# Editing a nanobody against a LuxR family transcriptional regulator

The target is a LuxR family transcriptional regulator from Pseudomonadota.

Target sequence: MLGPGVDKGDLPKFTKRELDVLSWTSQGKTAWEVSVILGMSEKTVNFHLGNAMRKLGVTSKHQAVLKCVAAGLL

Starting nanobody, numbered sequentially like the target: QVQLQESGGGLVQPGGSLRLSCAASGSIFSSPFAGWYRQVPGKERELVATILDSGITYFADSARGRFTISRGNAKNTVYLQMNNLKPEDTAVYYCWSLKGSYRARPTWGQGTQVTVSS

Co-folded model of the target and the binder:
């Protein structure tokens, strides 16, 4: 159940790659582990995570995950 | 060192199925990551599926919904079940495994050819 005043509609639009990276990051996987799982370079994982963080207006992956979990996306 | 050997490739008609096997000289489940890549000549290898030692799986978009990945009872085998095969699935399929140490290099099999043609 989403908390008061937060839902998926309040989040920016993420690309498919950004969602994949956020999802695995929320499960505690490191960028290297995410790179292995998704079949992309660690640099590419960090690029997608950085873009997601920029869209969310946050400065850490922890904050990004928290915002997405609070909105029920993750 | 773990050695990987694929089998189960072959010629199949569109819509058909194949089951690929990857046999390891050691326990493949002792590696936290294993899976399948494929390569079309002239192109880079692309991920097909990953299976973690926890049993959690990931599939590339081209495979999702049509392929499944599993481990055998003996923990030395990884399978790729490919259903509803299409001509674009034609490729050499490689099994791989990867130890969990940071930036470890994957172990690759020799590859098995899958050809989907009428």
């Amino acid at each position: 159940m989403l908390g008061p005043g937060v839902d998926k509609g309040d989040l920016p639009k993420f690309t498919k790659r950004e969602l994949d990276v956020l999802s695995w990051t929320s499960q505690g996987k490191t960028a290297w582990e995410v790179s292995v799982i998704l079949g992309m370079s660690e640099k590419t994982v960090n690029f997608h995570l950085g873009n997601a963080m920029r869209k969310l207006g946050v400065t850490s992956k922890h904050q990004a995950v928290l915002k997405c979990v609070a909105a029920g996306l993750l | 060192q773990v050695q990987l050997q694929e089998s189960g490739g072959g010629l199949v008609q569109p819509g058909g199925s194949l089951r690929l096997s990857c046999a390891a000289s050691g326990s493949i489940f002792s590696s936290p990551f294993a899976g399948w890549y494929r390569q079309v000549p002239g192109k880079e290898r692309e991920l097909v599926a990953t299976i973690l030692d926890s049993g959690i799986t990931y599939f590339a978009d081209s495979a999702r919904g049509r392929f499944t990945i599993s481990r055998g009872n003996a923990k030395n085998t990884v399978y790729l079940q490919m259903n509803n095969l299409k001509p674009e699935d034609t490729a050499v399929y490689y099994c791989w495994s990867l130890k969990g140490s940071y930036r470890a290099r994957p172990t690759w099999g020799q590859g098995t050819q899958v050809t989907v043609s009428s």

Every structure here, and every verdict on whether an edit helps, hurts or leaves binding alone, comes from computation rather than measurement.

## Trial 1: Phe33 to Tyr

The binder's Phe33, in CDR1, sits against target Trp32, Glu33, Val36 and Ile37, and Tyr adds a hydroxyl to its ring. Predicted affinity is lower than for the starting design, which remains the current lead. The variant has no reliable pose, but burying a polar group in this largely greasy patch may be costly.

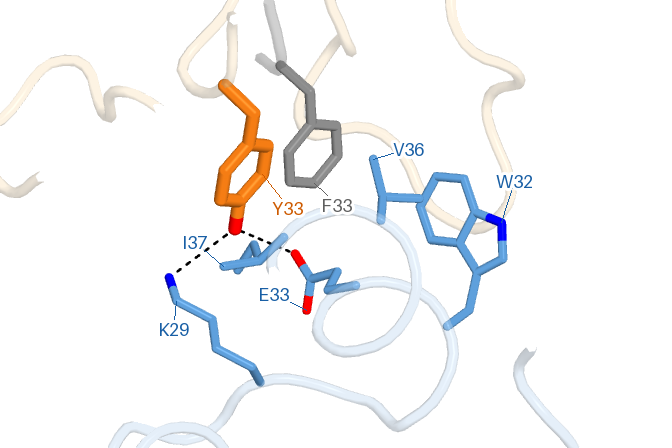
Phe33 to Tyr, with the old side chain gray, the new one orange, and target Lys29, Trp32, Glu33, Val36 and Ile37 blue. The close-ups each come from a single predicted structure, whose polar contacts are dashed; some don't hold up in repeat predictions, and the text doesn't count them.

## Trial 2: Pro106 to Tyr

Tyr replaces a CDR3 proline that has no consistent target contact. The variant ranks worse. Contacts offer no explanation, and its placement is uncertain.

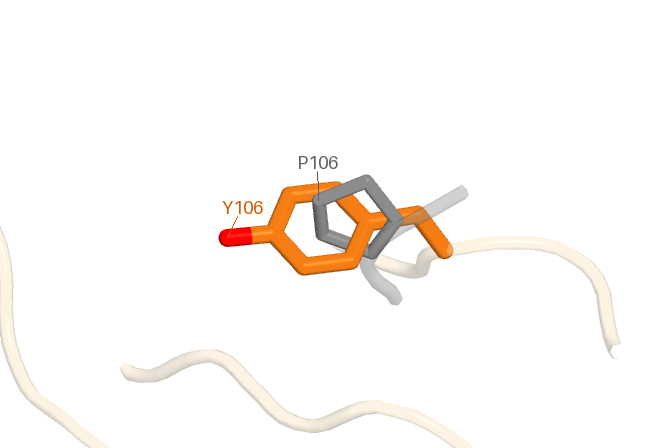
Pro106 to Tyr, with no target residue near enough to show.

## Trial 3: Tyr58 to Phe and Tyr102 to Val

In CDR2, Tyr58 hydrogen-bonds to target Asp20 and rests on target Ile37 and Leu38. In CDR3, Tyr102 lies against target Trp32 and hydrogen-bonds to target Glu42. Changing them to Phe and Val is predicted to weaken binding. No dependable pose emerges. Neither new side chain can donate a hydrogen bond, a plausible cost, though the two effects cannot be separated.

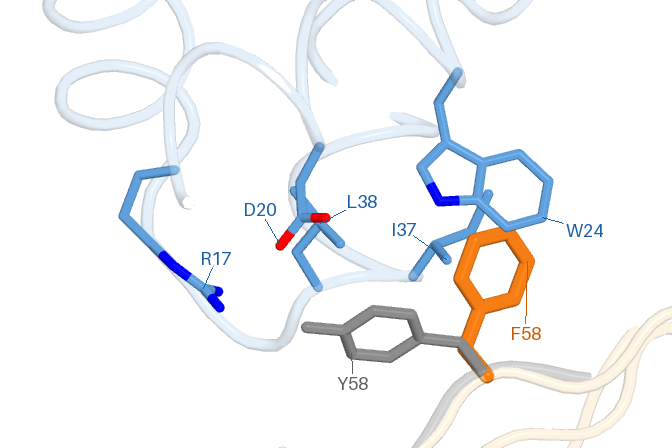
Tyr58 to Phe, shown with target Asp20, Ile37 and Leu38.

## Trial 4: Tyr58 to Val and Leu98 to Val

Valine replaces both Tyr58, the partner of target Asp20, and CDR3's Leu98, which touches target Trp32 and Val36. This pair ranks worse than the current lead. The new contacts are uncertain, but shortening both side chains probably leaves hydrophobic surface uncovered, besides sacrificing a hydrogen bond.

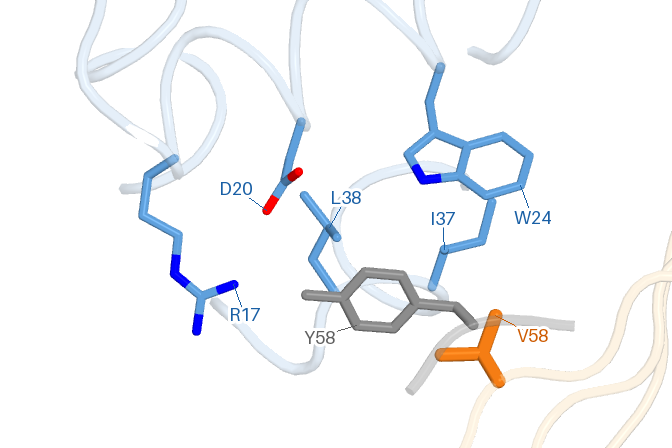
Tyr58 to Val, with target Asp20, Trp24, Ile37 and Leu38.

## Trial 5: Phe33 to Asp and Gly100 to Trp

Asp replaces the ring lying on target Val36 and Ile37, while Trp replaces a CDR3 glycine that grazes target Trp32. Predicted affinity is lower, and the binder cannot be placed reliably. A charge in the hydrophobic patch, new bulk in the loop, or both could be responsible.

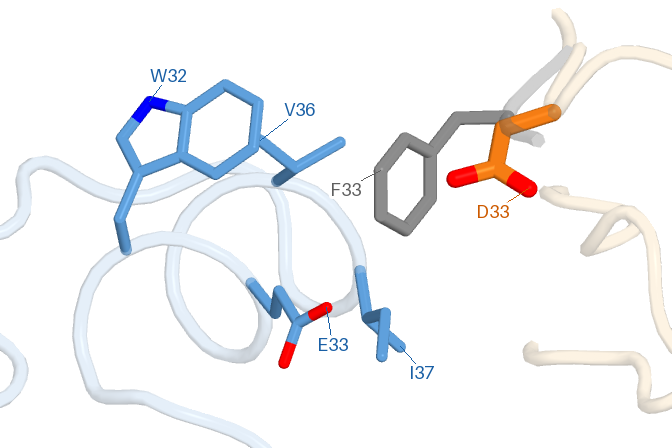
Phe33 to Asp beside target Trp32, Glu33, Val36 and Ile37.

## Trial 6: Tyr58 to Arg

This edit puts a flexible cation in place of the tyrosine spanning target Asp20, Ile37 and Leu38. It is predicted to weaken binding. There is no trustworthy pose; Arg could in principle pair with the aspartate, but may cover the two aliphatic residues less well than a ring.

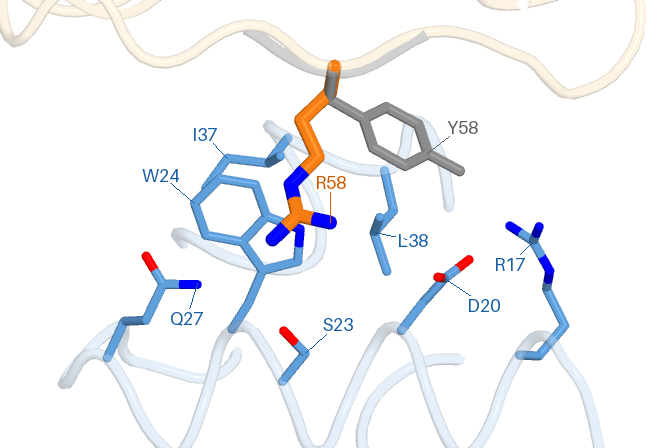
Tyr58 to Arg, with target Arg17, Asp20, Ile37 and Leu38.

## Trial 7: Ile56 to Leu

Ile56 in CDR2 leans on target Trp24, and Leu is its isomer, branched one carbon farther from the backbone. The variant ranks far better and becomes the current lead. Leu56 still meets target Trp24, and the binder's Tyr58 now packs against target Asp20 as well as hydrogen-bonding to it. Moving the branch probably improves the fit to the indole and lets CDR2 settle more snugly.

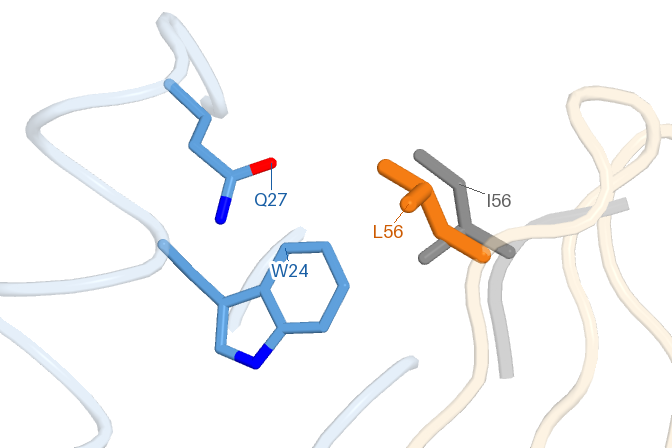
Ile56 to Leu beside target Trp24 and Gln27.

## Trial 8: Phe33 to Ile

Ile keeps position 33 hydrophobic but removes the ring that contacts target Trp32, Glu33, Val36 and Ile37. Predicted affinity is far lower than the current lead's. No clear binding mode appears, and the result suggests that this patch needs phenylalanine's size and flat shape as well as its greasiness.

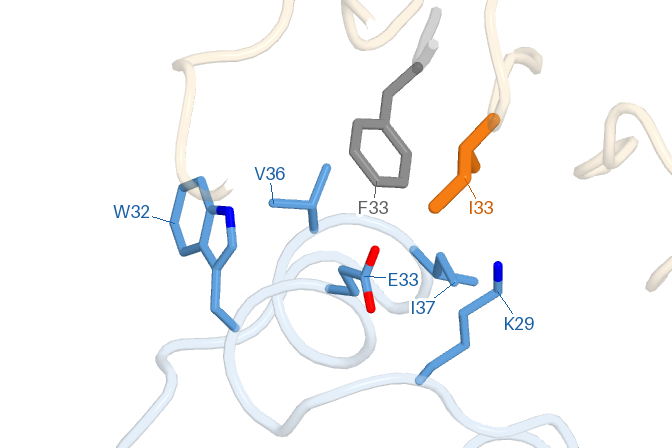
Phe33 to Ile, with target Trp32, Glu33, Val36 and Ile37.

## Trial 9: Pro106 to Tyr, with Leu56 present

Pro106, still without a steady target partner, again becomes Tyr. The design ranks far worse and has no settled pose. Contacts do not explain this, although a change in CDR3 shape is possible.

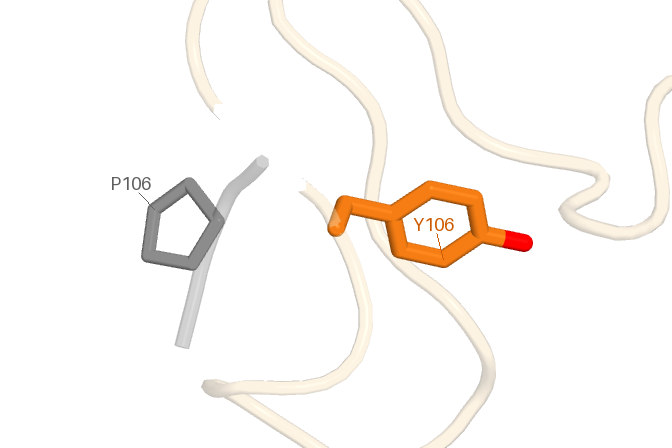
Pro106 to Tyr, with no target residue within drawing range.

## Trial 10: Leu52 to Phe, Lys99 to Ser and Arg103 to Asn

In the current lead, CDR2's Leu52 touches target Trp24 and Ile37, while CDR3's Lys99 and Arg103 only brush target Trp32. Together the edits are predicted to weaken binding greatly. Without a reliable pose the cause stays open: Phe may crowd its neighbors, or removing two positive charges may alter the loop.

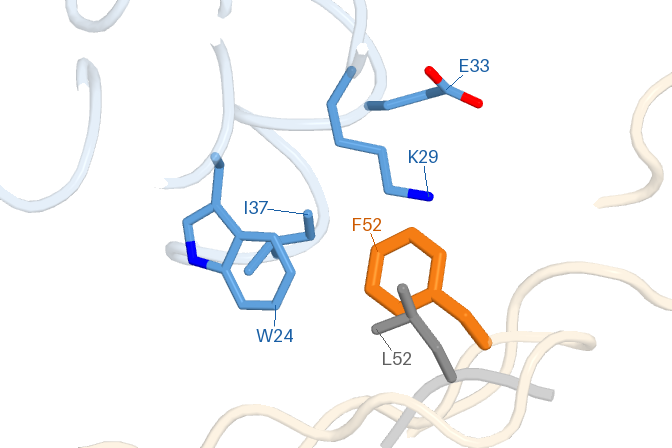
Leu52 to Phe, with target Trp24, Lys29, Glu33 and Ile37.

## Trial 11: Phe33 to Val, Gly100 to Val and Arg103 to Phe

The ring over target Val36 and Ile37 shrinks to Val, and two CDR3 residues that skim target Trp32 gain hydrophobic side chains. Predicted affinity is much lower, with the geometry unresolved. Losing Phe33 is a likely contributor, given the single edits there, but the loop changes may add to it.

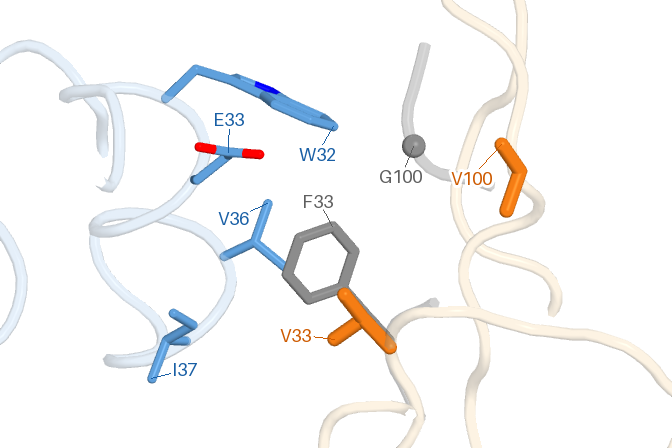
Phe33 to Val and Gly100 to Val, with target Trp32, Glu33, Val36 and Ile37.

## Trial 12: Phe33 to Leu, Lys99 to His and Tyr102 to Asp

All three binder residues meet target Trp32, Lys99 only marginally, and Tyr102 also bonds to target Glu42. The combination ranks far worse. Its contacts cannot be assigned, but it removes two packing rings, and Asp102 might repel the target's glutamate.

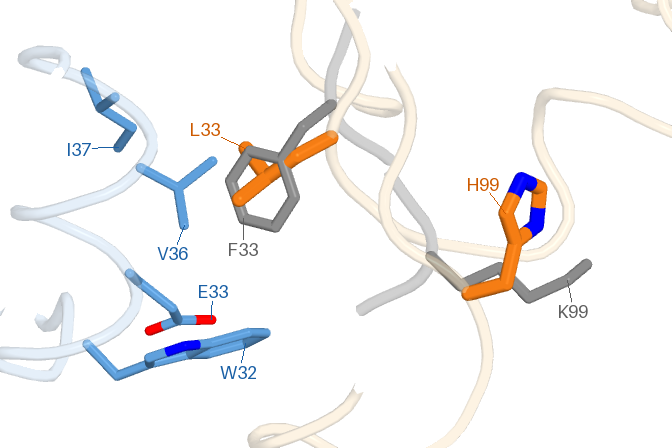
Phe33 to Leu and Lys99 to His, with target Trp32, Glu33, Val36 and Ile37.

## Trial 13: Thr50 to Glu

Thr50 in CDR2 nestles against target Ile37 and hydrogen-bonds to its backbone. With Glu there, predicted affinity is far lower. No convincing pose results, plausibly because a long, charged side chain cannot reproduce the short-range bond of a small hydroxyl residue.

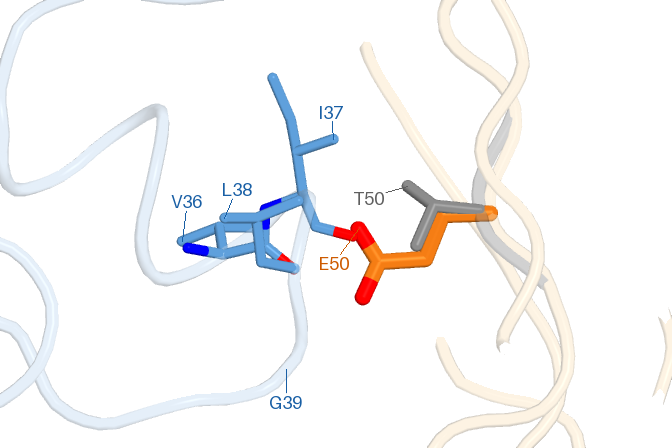
Thr50 to Glu near target Val36, Ile37, Leu38 and Gly39.

## Trial 14: Pro32 to Asp, Leu98 to Ile and Arg103 to Gly

The binder's Pro32, in CDR1, has no stable target contact. Its Leu98 touches target Trp32 and Val36, and its Arg103 just reaches that tryptophan. The trio is predicted to strengthen binding, so all three edits enter the current lead. Each new residue has essentially its predecessor's contacts, leaving the gain unexplained. Loop shape or a less positive charge might matter, but no single edit can take the credit.

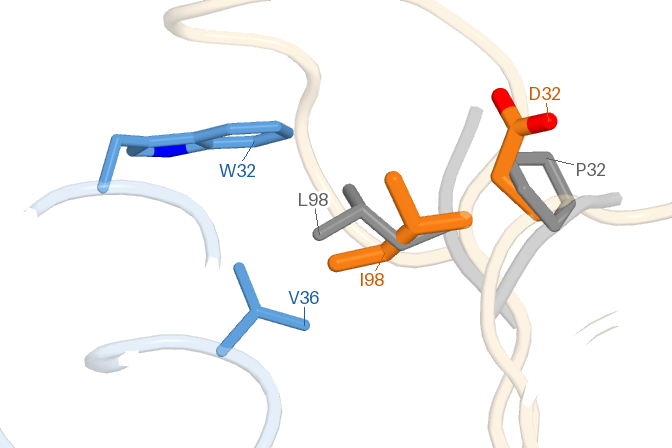
Leu98 to Ile and Pro32 to Asp, with target Trp32 and Val36.

## Trial 15: Tyr102 to Arg and Pro106 to Tyr

The binder's Tyr102 lies against target Trp32 and Glu42, hydrogen-bonding to the latter, while its Pro106 makes no lasting contact. This variant ranks better, and both edits are carried forward. Arg102 stays on target Trp32 and forms a salt bridge with target Glu42. The binder's Tyr106 only grazes target Val36, and its Ile98 stops packing on that valine.

Arginine suits a site that pairs an aromatic ring with a carboxylate. Since Pro106 to Tyr alone ranks worse in two earlier backgrounds, Arg102 is the likelier source of the gain, though it is not tested separately.

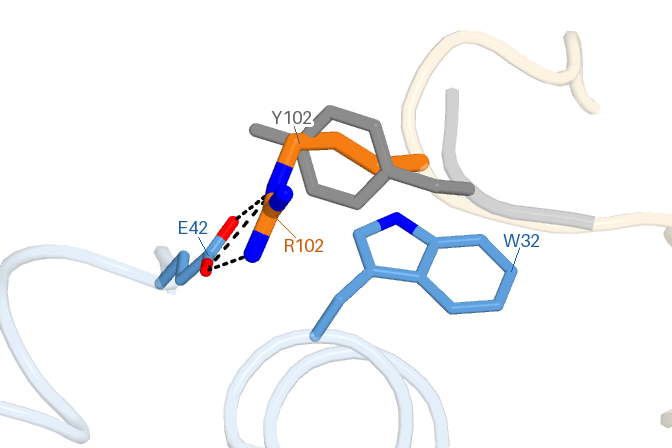
Tyr102 to Arg beside target Trp32 and Glu42.

## Trial 16: Leu56 to Val

Val shortens the binder side chain that rests on target Trp24. The edit is predicted to weaken binding sharply, and the pose becomes uncertain. Like Ile, Val branches next to the backbone, so both results suggest that leucine's more distant branch fits the tryptophan better.

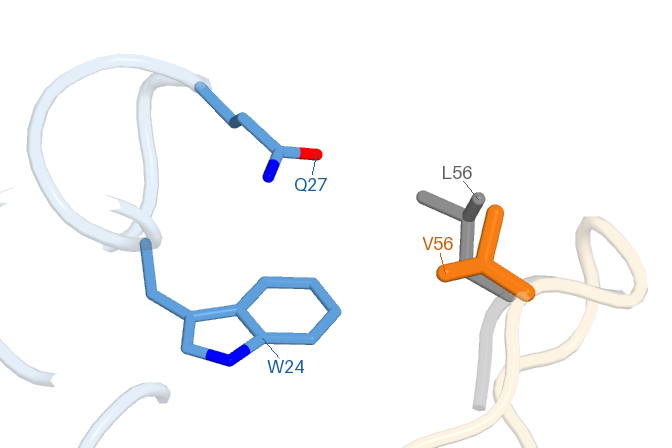
Leu56 to Val, with target Trp24 and Gln27.

## Trial 17: Thr50 to Tyr, Leu52 to Thr and Leu56 to Ile

These three CDR2 residues together cover target Trp24 and Ile37, with Thr50 supplying the backbone hydrogen bond. Predicted affinity is far lower, and no firm placement is found. Reversing the favorable edit at position 56 probably hurts, while Tyr50 may be too large and Thr52 too small.

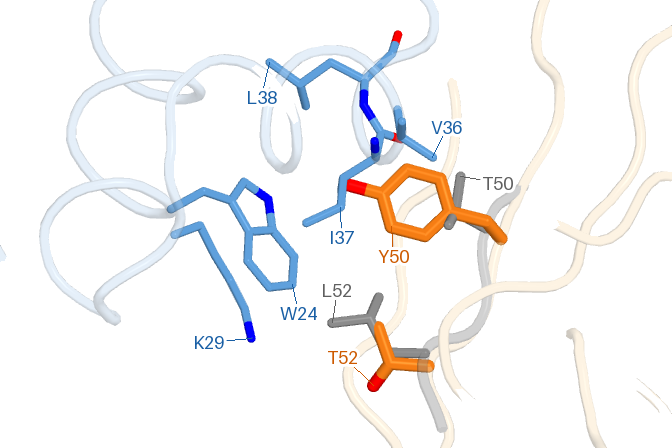
Thr50 to Tyr and Leu52 to Thr, with target Trp24, Val36, Ile37 and Leu38.

## Trial 18: Thr50 to Lys, Thr57 to Val and Gly100 to Asp

The binder's Thr50 bonds to the backbone of target Ile37, while its Thr57 and Gly100 lightly touch target Trp24 and Trp32, respectively. The variant ranks far worse. Its interface is undefined; losing the Thr50 bond would fit the other results at that position, but the accompanying edits may also contribute.

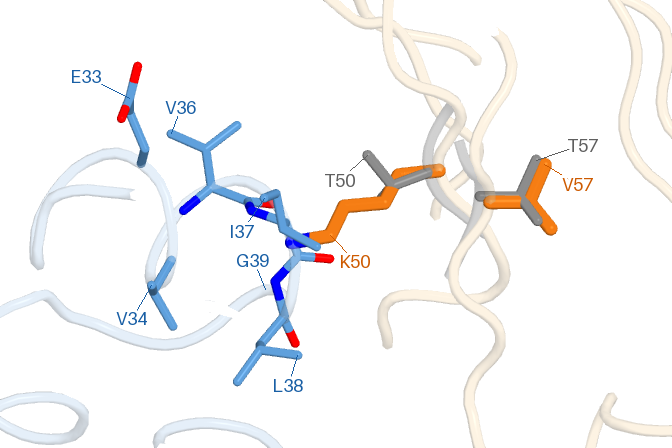
Thr50 to Lys and Thr57 to Val, with target Val36, Ile37, Leu38 and Gly39.

## The resulting design and what the target wants

The best design overall comes from trial 15 and ranks far better than the start. It carries Pro32 to Asp, Ile56 to Leu, Leu98 to Ile, Tyr102 to Arg, Arg103 to Gly and Pro106 to Tyr, and its interface is predicted with confidence.

Final sequence: QVQLQESGGGLVQPGGSLRLSCAASGSIFSSDFAGWYRQVPGKERELVATILDSGLTYFADSARGRFTISRGNAKNTVYLQMNNLKPEDTAVYYCWSIKGSRGARYTWGQGTQVTVSS

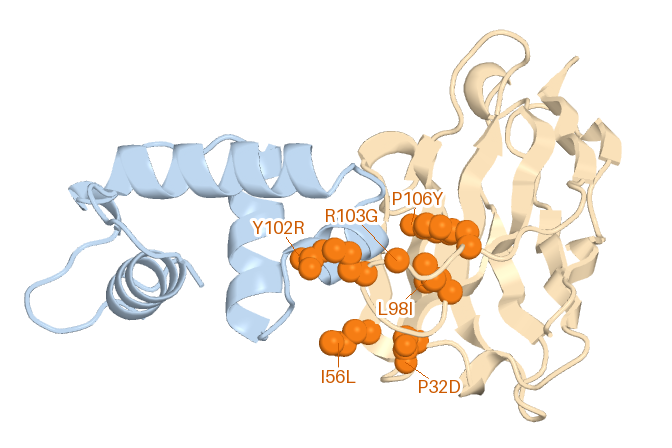
The final complex, with the target pale blue, the binder pale orange and side chains that differ from the start as orange spheres.

The predictions favor closely fitted hydrophobic cover for the target's helical surface. On the binder, that means Phe33 over target Trp32, Val36 and Ile37, Leu56 on target Trp24, and Leu52 between target Trp24 and Ile37. The binder's Leu47, Trp96 and Ile98 extend this cover to target Leu38, Val36 and Trp32, respectively.

Around that core, they favor matched polar partners: small Thr50 for the backbone of target Ile37, aromatic Tyr58 for target Asp20, and probably cationic Arg102 for target Glu42. Framework Asp61 forms a modelled salt bridge with target Lys16, while the binder's Arg64 puts a like charge near that lysine; neither position is tested.

The predictions disfavor replacing Phe33, even with Tyr, and placing Ile or Val at binder position 56. Variants that enlarge Thr50 or replace Tyr58 also rank worse, although most of those carry other edits too.